The target is an HPr family phosphocarrier protein from Bacillota: MKNRKIKINLKNPERIKDFLKTVEKYKSDIDIMTDRATIDAKSIIGIFALDLTDDIYVQIISDNVAECRKFEAEMEQFR

Our starting antibody Fv, numbered sequentially along each chain, is: VH: EVQLQQSGPELVKPGASVKISCKASGYTSTRYSMHWVKQSHGKSLEWVGYTFPEIDLTGYNQKFKSKATLTLDNSSRTAYMELRSLTSEDSAVYYCVRLESFNGYNLFQYWGQGTTLTVSS VL: DIKMTQSPSSMYASLGERVTITCKASQGIGGRLSWFQQKPGKSPKTLIYRANSLVDGVPSRFSGSGSGQDYSLTISSLEYEDMGIYYCLQLYSDPLTFGAGTKLELK

Predicted complex (target, then binder):
């Protein structure tokens, strides 16, 4: 079961660094996506391939309810 | 426009360390990161890792994490790659290359001339 | 790691011939693919980025195509200066990975 997509903002360079440090802690796959692409959220090179001025969404791929809630809470800082 | 000038060829003994430099001149307004690429036997290309000066971030291909240390001196605009505990398998040409990011695209636009490392007993 | 399988490993072609080199990724890479040319003793030179965008100053006889896992570089009419080794690179996911190269030789 895929969790809901969370809209985030990565326009600020320091947010990119903090986002990467946050998502690295998860063993579950995390997708980051725009209208045009879906990529591995744990890859800085992949993130730079995105147009960061577009609406950007993240989604954790996990059946673990506690992990999903933790992820959602941690993503609030990137809204 | 940017030009990348690498340090000269190195002949070293096994077990030693070497530090290869890559000095940038010129300017672009685009976001960038500095990358290193190993070319073995004149053909095989492997990505070593990067430094991203804007956010002070360094990352490595896991294969090279115990072999290479990547740094960047902003004041001199010089990137460095230190390779340690050298063996003959580290003999290669090493390139620095600048990744330009614009409008969501990544382009390896500016390549250094390469530095030949020979590890010989 | 994403494996880039490049074909052929080498080829001979005549001046004026249409040449096509292919690169297959082990998973979809969303068009995040570059093509490079390397002449003997020289640094690689980027020809194509984002699968089909020609770098400024690269001759228009070069073109790129593909999507998903399957990508191609085409030289519409081979010239003497086009000899060398051609590489693809995926920039979709860490670690960045190259194809093994295609050596293009004049017949």
């Amino acid at each position: 079961m895929k969790n809901r997509k969370i809209k985030i903002n990565l326009k600020n360079p320091e947010r990119i660094k903090d986002f990467l440090k946050t998502v690295e802690k998860y063993k579950s796959d995390i997708d980051i996506m725009t209208d045009r692409a879906t990529i591995d959220a744990k890859s800085i090179i992949g993130i730079f391939a995105l147009d960061l001025t577009d609406d950007i969404y993240v989604q954790i791929i996990s059946d673990n309810v506690a992990e999903c809630r933790k992820f959602e809470a941690e993503m609030e800082q990137f809204r | 426009e940017v030009q990348l000038q690498q340090s000269g060829p190195e002949l070293v003994k096994p077990g030693a360390s070497v530090k290869i430099s890559c000095k940038a001149s010129g300017y672009t307004s685009t976001r960038y990161s500095m990358h290193w690429v190993k070319q073995s036997h004149g053909k095989s290309l492997e990505w070593v890792g990067y430094t991203f000066p804007e956010i002070d971030l360094t990352g490595y291909n896991q294969k090279f994490k115990s072999k290479a240390t990547l740094t960047l001196d902003n004041s001199s605009r010089t990137a460095y790659m230190e390779l340690r505990s050298l063996t003959s398998e580290d003999s290669a040409v090493y390139y620095c290359v600048r990744l330009e990011s614009f409008n969501g695209y990544n382009l390896f636009q500016y390549w250094g001339q390469g530095t030949t490392l020979t590890v010989s007993s | 790691d994403i494996k880039m399988t490049q074909s052929p490993s080498s080829m001979y072609a005549s001046l004026g011939e249409r040449v096509t080199i292919t690169c297959k990724a082990s998973q979809g890479i969303g068009g995040r693919l570059s093509w490079f040319q390397q002449k003997p003793g020289k640094s690689p030179k980027t020809l194509i980025y984002r699968a089909n965008s020609l770098v400024d100053g690269v001759p228009s006889r070069f073109s790129g195509s593909g999507s998903g896992q399957d990508y191609s570089l085409t030289i519409s009419s081979l010239e003497y200066e086009d000899m060398g080794i051609y590489y693809c690179l995926q920039l979709y996911s860490d670690p960045l990975t190259f194809g093994a190269g295609t050596k293009l030789e004049l017949k």

Every structure and outcome here comes from computation rather than measurement.

We begin with histidine in place of light Tyr92 and serine in place of light Asp94, which are predicted to make little difference to binding. Tyr92 rests against target Ile39 and Asp94 hydrogen-bonds to target Ser43, whereas the histidine only grazes Ser43 and the serine finds no steady partner. The contacts don't explain why these losses are tolerated. The starting design remains the parent sequence.

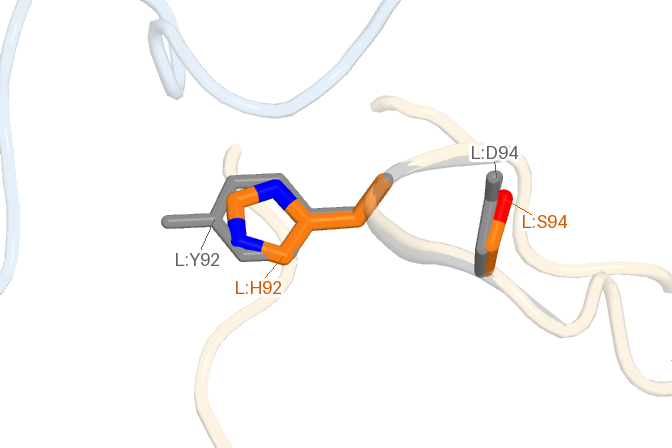
Light His92 and Ser94, with the old binder laid onto the new pose: old side chains are gray, new ones orange and target residues blue, though none is near enough to draw here. These views use one predicted model apiece and draw its polar contacts as dashes; the text goes by what most predictions agree on, which may be fewer bonds.

With asparagine in place of heavy His35 and tryptophan in place of heavy Asn106, the computed effect on binding is a reduction. His35 sits against target Ile45, and Asn106 hydrogen-bonds to that residue's backbone. The mutant cannot be placed reliably, so disruption around Ile45 is only an inference.

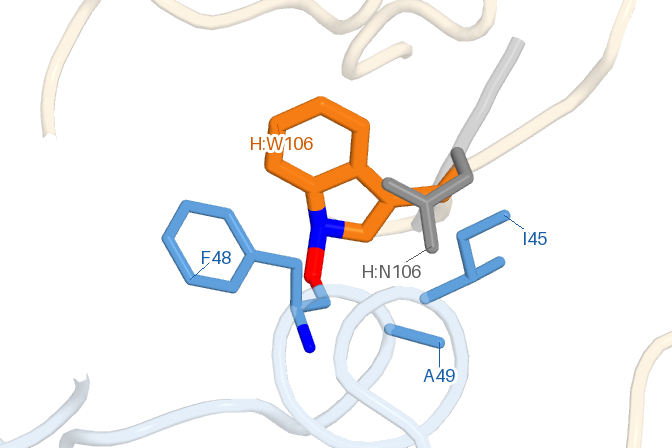
Tryptophan in place of heavy Asn106, with target Ile45, Phe48 and Ala49.

Next, isoleucine in place of both heavy His35 and Asn106, with tryptophan in place of heavy Gly104: a predicted regression from the parent sequence. Isoleucine cannot make a side-chain hydrogen bond, and tryptophan adds bulk where glycine skims target Ala49 and Leu50. Either could matter, but this pose is also uncertain.

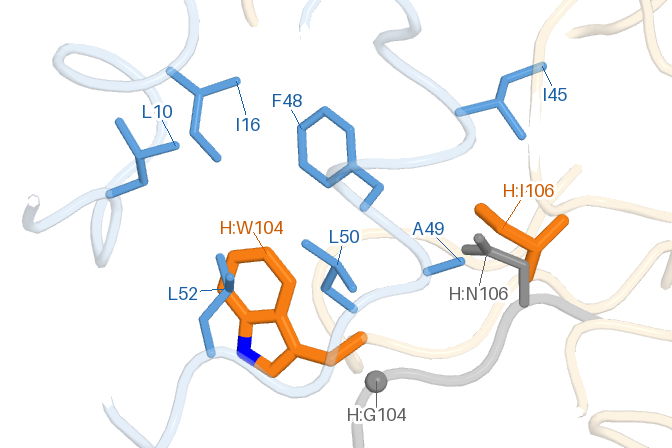
Heavy Trp104 and Ile106, with target residues including Ile45, Phe48, Ala49 and Leu50.

The mutant with aspartate in place of heavy Ile55 and leucine in place of light Tyr92 is expected to bind less tightly. Ile55 lies against target Pro13 and Ile44, a nonpolar surface that may suit a charge poorly. Without a trustworthy pose, and with the partner of target Ile39 also changed, we cannot assign the blame.

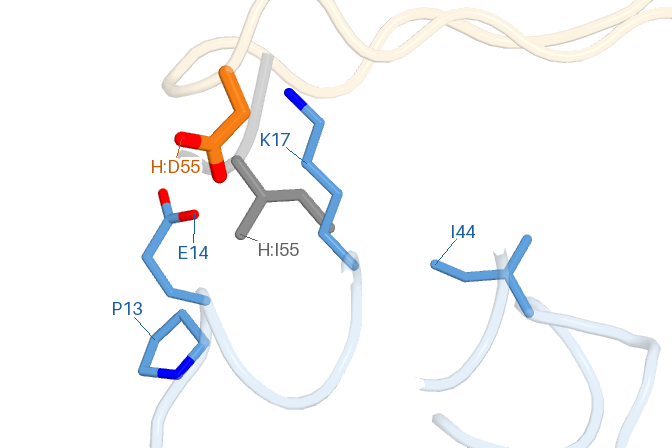
Aspartate in place of heavy Ile55, laid onto the earlier pose beside target Pro13, Glu14, Lys17 and Ile44.

With isoleucine in place of heavy Phe52 and asparagine in place of heavy Gly104, the antibody is predicted to bind more strongly. Isoleucine keeps the contact with target Phe48 and adds Ile44. At position 104, a glancing touch becomes a backbone-to-backbone hydrogen bond with target Ala49. Both may help, and both enter the parent sequence.

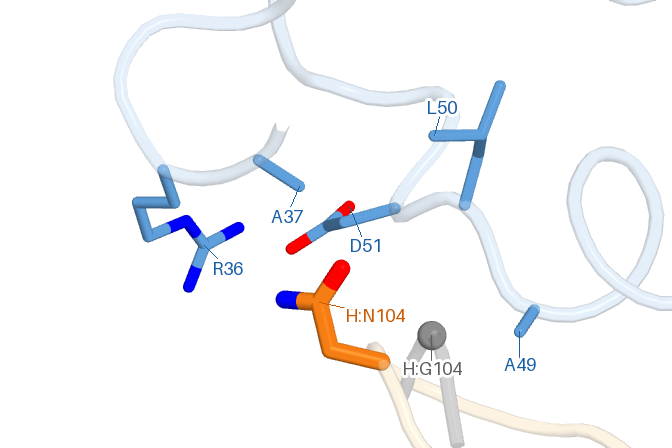
Asparagine in place of heavy Gly104, with the old binder laid onto the new pose, near target Arg36, Ala37, Ala49, Leu50 and Asp51.

Serine in place of heavy Arg31 and tyrosine in place of heavy Ile52 greatly impair predicted binding. Arginine's long side chain leans on target Phe48, which serine hardly reaches. Tyrosine still meets target Ile44 and Phe48, so lost cover over Phe48 is a plausible cause, though the larger ring may also fit less well.

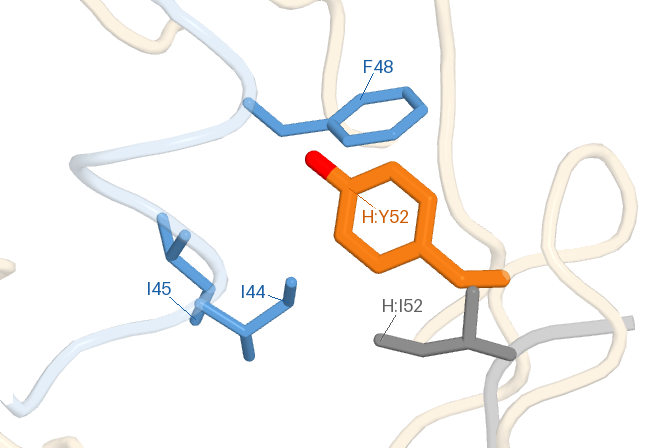
Tyrosine in place of heavy Ile52, with target Ile44, Ile45 and Phe48.

The modelled effect of isoleucine in place of heavy Ser33 and threonine in place of heavy Ser101 is a large reduction in binding. Ser33 brushes target Ile45, and Ser101 sits against target Phe48. Branched side chains may crowd these spots, but no reliable pose emerges to confirm it.

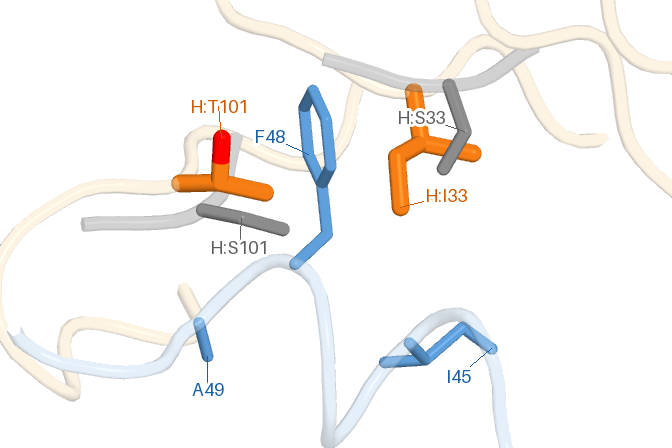
Heavy Ile33 and Thr101, with target Ile45, Phe48 and Ala49.

Now leucine in place of heavy Ile55 and tyrosine in place of light Gly30: a predicted improvement. Leucine retains target Pro13, Phe48 and a backbone hydrogen bond to Lys17, while also reaching Ile44. Tyrosine settles against target Thr38, where glycine has no lasting contact. The added packing seems to outweigh a lost hydrogen bond from heavy Asp56 to target Lys17, and we carry both substitutions forward.

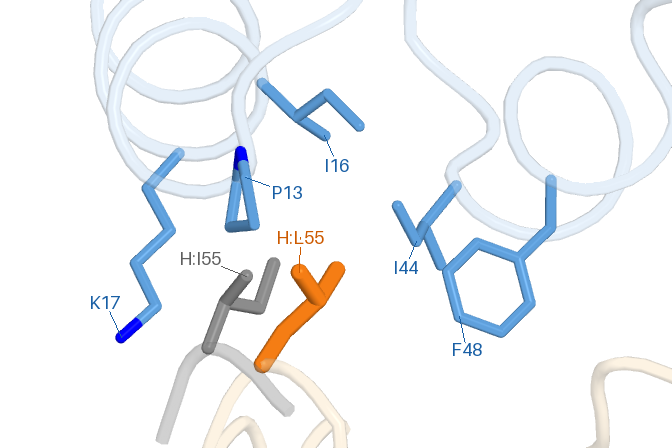
Leucine in place of heavy Ile55, with target Pro13, Ile16, Lys17, Ile44 and Phe48.

The mutant with glutamine in place of heavy Tyr32, tryptophan in place of heavy Tyr50 and lysine in place of light Tyr92 is expected to bind less tightly than this parent sequence. The heavy positions keep their contacts, faint with target Phe48 and closer with Ile44. Lysine, however, only grazes target Asp40 and Ser43, giving up the ring's packing against Ile39 and Asp40. That may contribute, although replacing Tyr92 is tolerated in our first mutant.

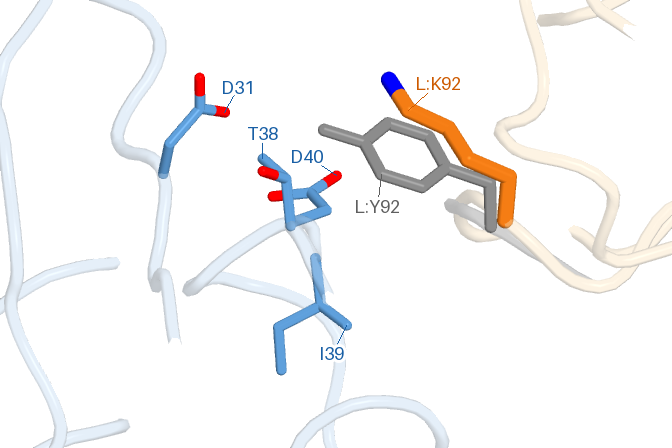
Lysine in place of light Tyr92, with target Asp31, Thr38, Ile39 and Asp40.

With valine in place of heavy Leu55 and tyrosine in place of light Ser93, the antibody is predicted to bind less strongly. The shorter valine loses target Ile44 and the backbone hydrogen bond to Lys17. Tyrosine trades serine's hydrogen bond to target Asp40 for simple packing. New hydrogen bonds from light Tyr92 to the target backbone apparently do not compensate.

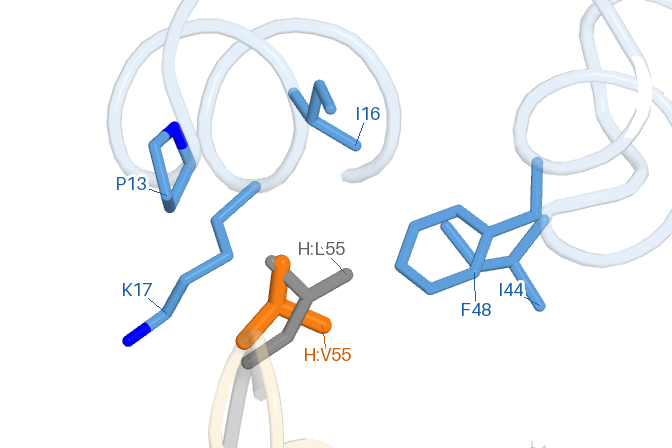
Valine in place of heavy Leu55, with target Pro13, Ile16, Lys17, Ile44 and Phe48.

Asparagine in place of light Arg32 and lysine in place of light Ser93 improve computed binding. Where arginine rests on target Ile39, asparagine hydrogen-bonds to the backbone of Thr38. Lysine gives up the hydrogen bond to target Asp40, but lies against it and forms a salt bridge with Asp29. A positive charge plausibly suits this acidic patch. Both substitutions join the parent sequence.

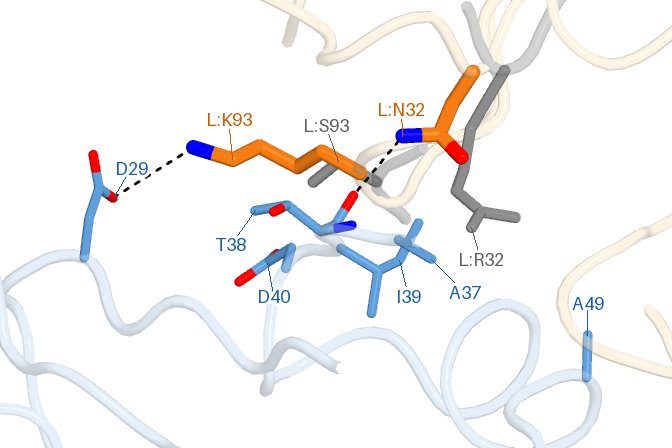
Light Asn32 and Lys93, with target residues including Asp29, Thr38, Ile39 and Asp40.

For tyrosine in place of heavy Ser101 and methionine in place of light Tyr30, the predicted effect is a reduction in binding. Methionine keeps target Thr38 but loses the hydrogen bond to Asp31. The new tyrosine adds target Ile45 to Phe48 and Ala49, yet heavy Asn106 and light Tyr92 each lose a hydrogen bond to the target backbone. Extra packing may not repay those polar losses.

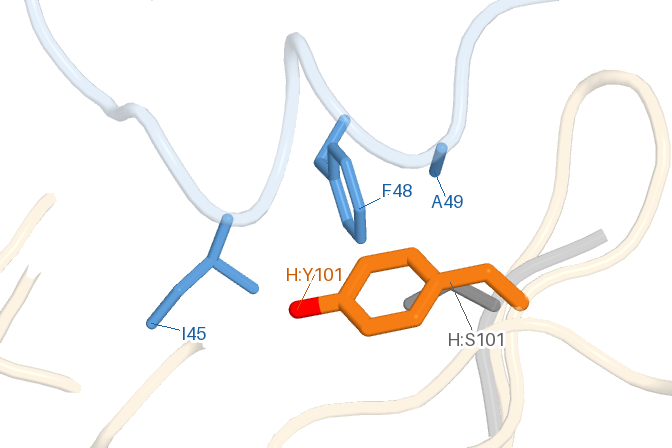
Tyrosine in place of heavy Ser101, with target Ile45, Phe48 and Ala49.

Then aspartate in place of both heavy Tyr50 and light Lys93: a large regression in modelled binding. Position 50 keeps target Ile45 but loses Ile44. Position 93 gives up its salt bridge with target Asp29 and puts a negative charge beside Asp40. Both repulsion and a charge against nonpolar surface are likely costs.

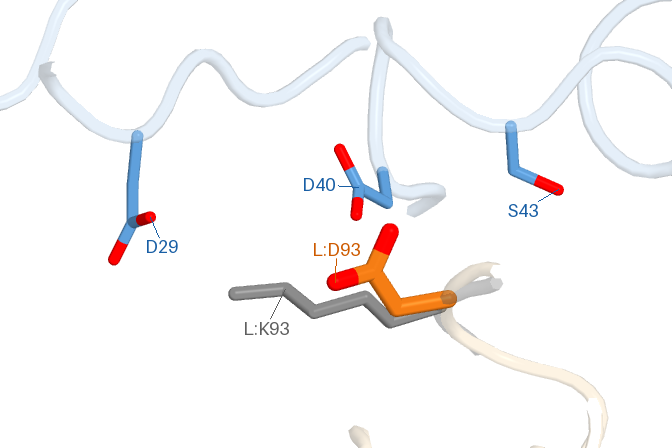
Aspartate in place of light Lys93, with target Asp29, Asp40 and Ser43.

The mutant with alanine in place of heavy Leu57, serine in place of heavy Asn106 and leucine in place of light Asp94 is expected to bind more tightly. Alanine largely withdraws from target Lys17 and Ile44, and serine drops the hydrogen bond to the backbone of target Ile45. Leucine loses aspartate's hydrogen bond to target Ser43, but stays against it and extends to Ile45. That nonpolar contact may explain the gain, though it is not tested alone. We keep all three substitutions.

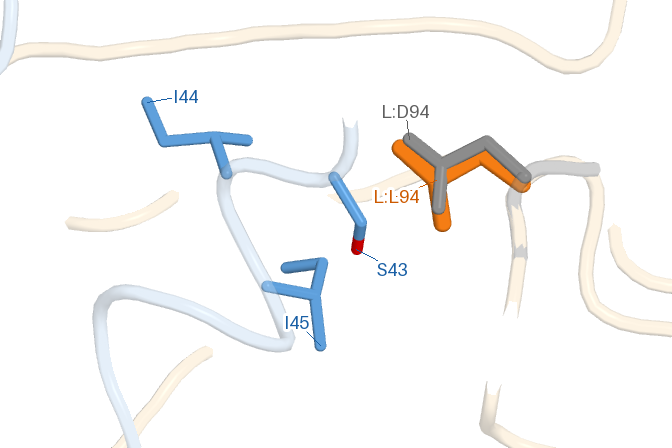
Leucine in place of light Asp94, with target Ser43, Ile44 and Ile45.

With leucine in place of heavy Arg31, histidine in place of light Tyr30 and serine in place of light Leu94, the antibody is predicted to bind far less strongly. Leucine still touches target Phe48 but loses the hydrogen bond to its backbone. Histidine keeps target Thr38 without the bond to Asp31, and serine lets go of target Ile45 and only skims Ser43. Any of these losses could contribute.

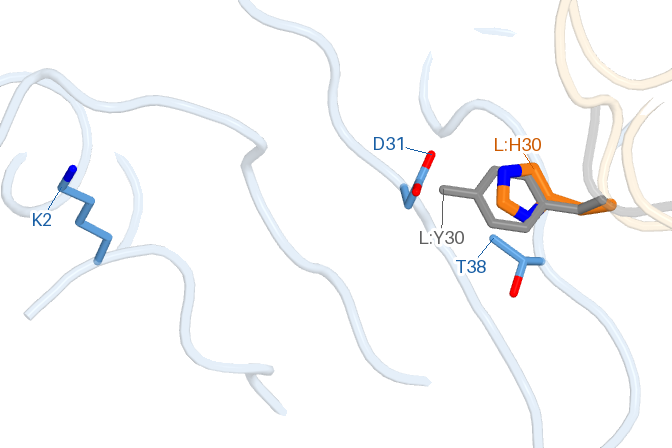
Histidine in place of light Tyr30, with target Lys2, Asp31 and Thr38.

The best design overall carries heavy Ile52, Leu55, Ala57, Asn104 and Ser106, with light Tyr30, Asn32, Lys93 and Leu94. It has a confidently modelled interface and is predicted to bind far better than the start: VH: EVQLQQSGPELVKPGASVKISCKASGYTSTRYSMHWVKQSHGKSLEWVGYTIPELDATGYNQKFKSKATLTLDNSSRTAYMELRSLTSEDSAVYYCVRLESFNNYSLFQYWGQGTTLTVSS VL: DIKMTQSPSSMYASLGERVTITCKASQGIYGNLSWFQQKPGKSPKTLIYRANSLVDGVPSRFSGSGSGQDYSLTISSLEYEDMGIYYCLQLYKLPLTFGAGTKLELK

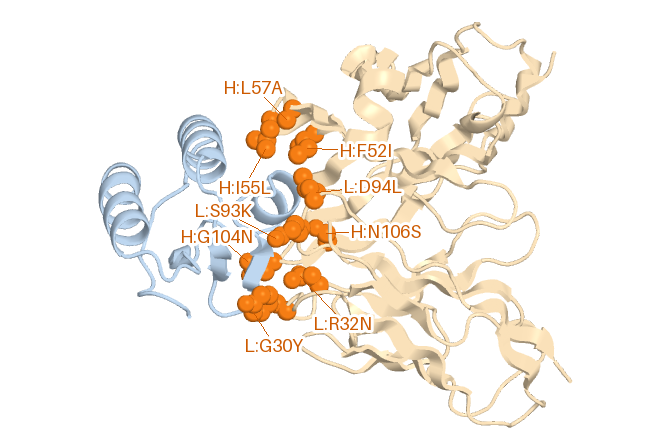
The final complex, with the target pale blue, the binder pale orange and side chains that differ from the start as orange spheres.

So what does this target want? The predictions favor close, largely nonpolar cover over its Ile44, Ile45 and Phe48. That comes from aliphatic side chains at heavy 52 and 55 and light 94, alongside the rings of heavy His35 and Tyr50. Nearby, heavy Arg31 and Asn104 hydrogen-bond to the target backbone, while the small heavy Ser101 fits against target Phe48 and Ala49.

On the light chain, the predictions also favor polar partners: tyrosines at 30 and 92 for target Asp31, asparagine at 32 for the backbone of target Thr38, and lysine at 93 for target Asp29 and Asp40.

They argue against acidic residues at heavy 50 and 55 or light 93, extra bulk at heavy 33 and 101, and replacing heavy Arg31 or His35. Because every mutant combines substitutions, each of these preferences remains an inference.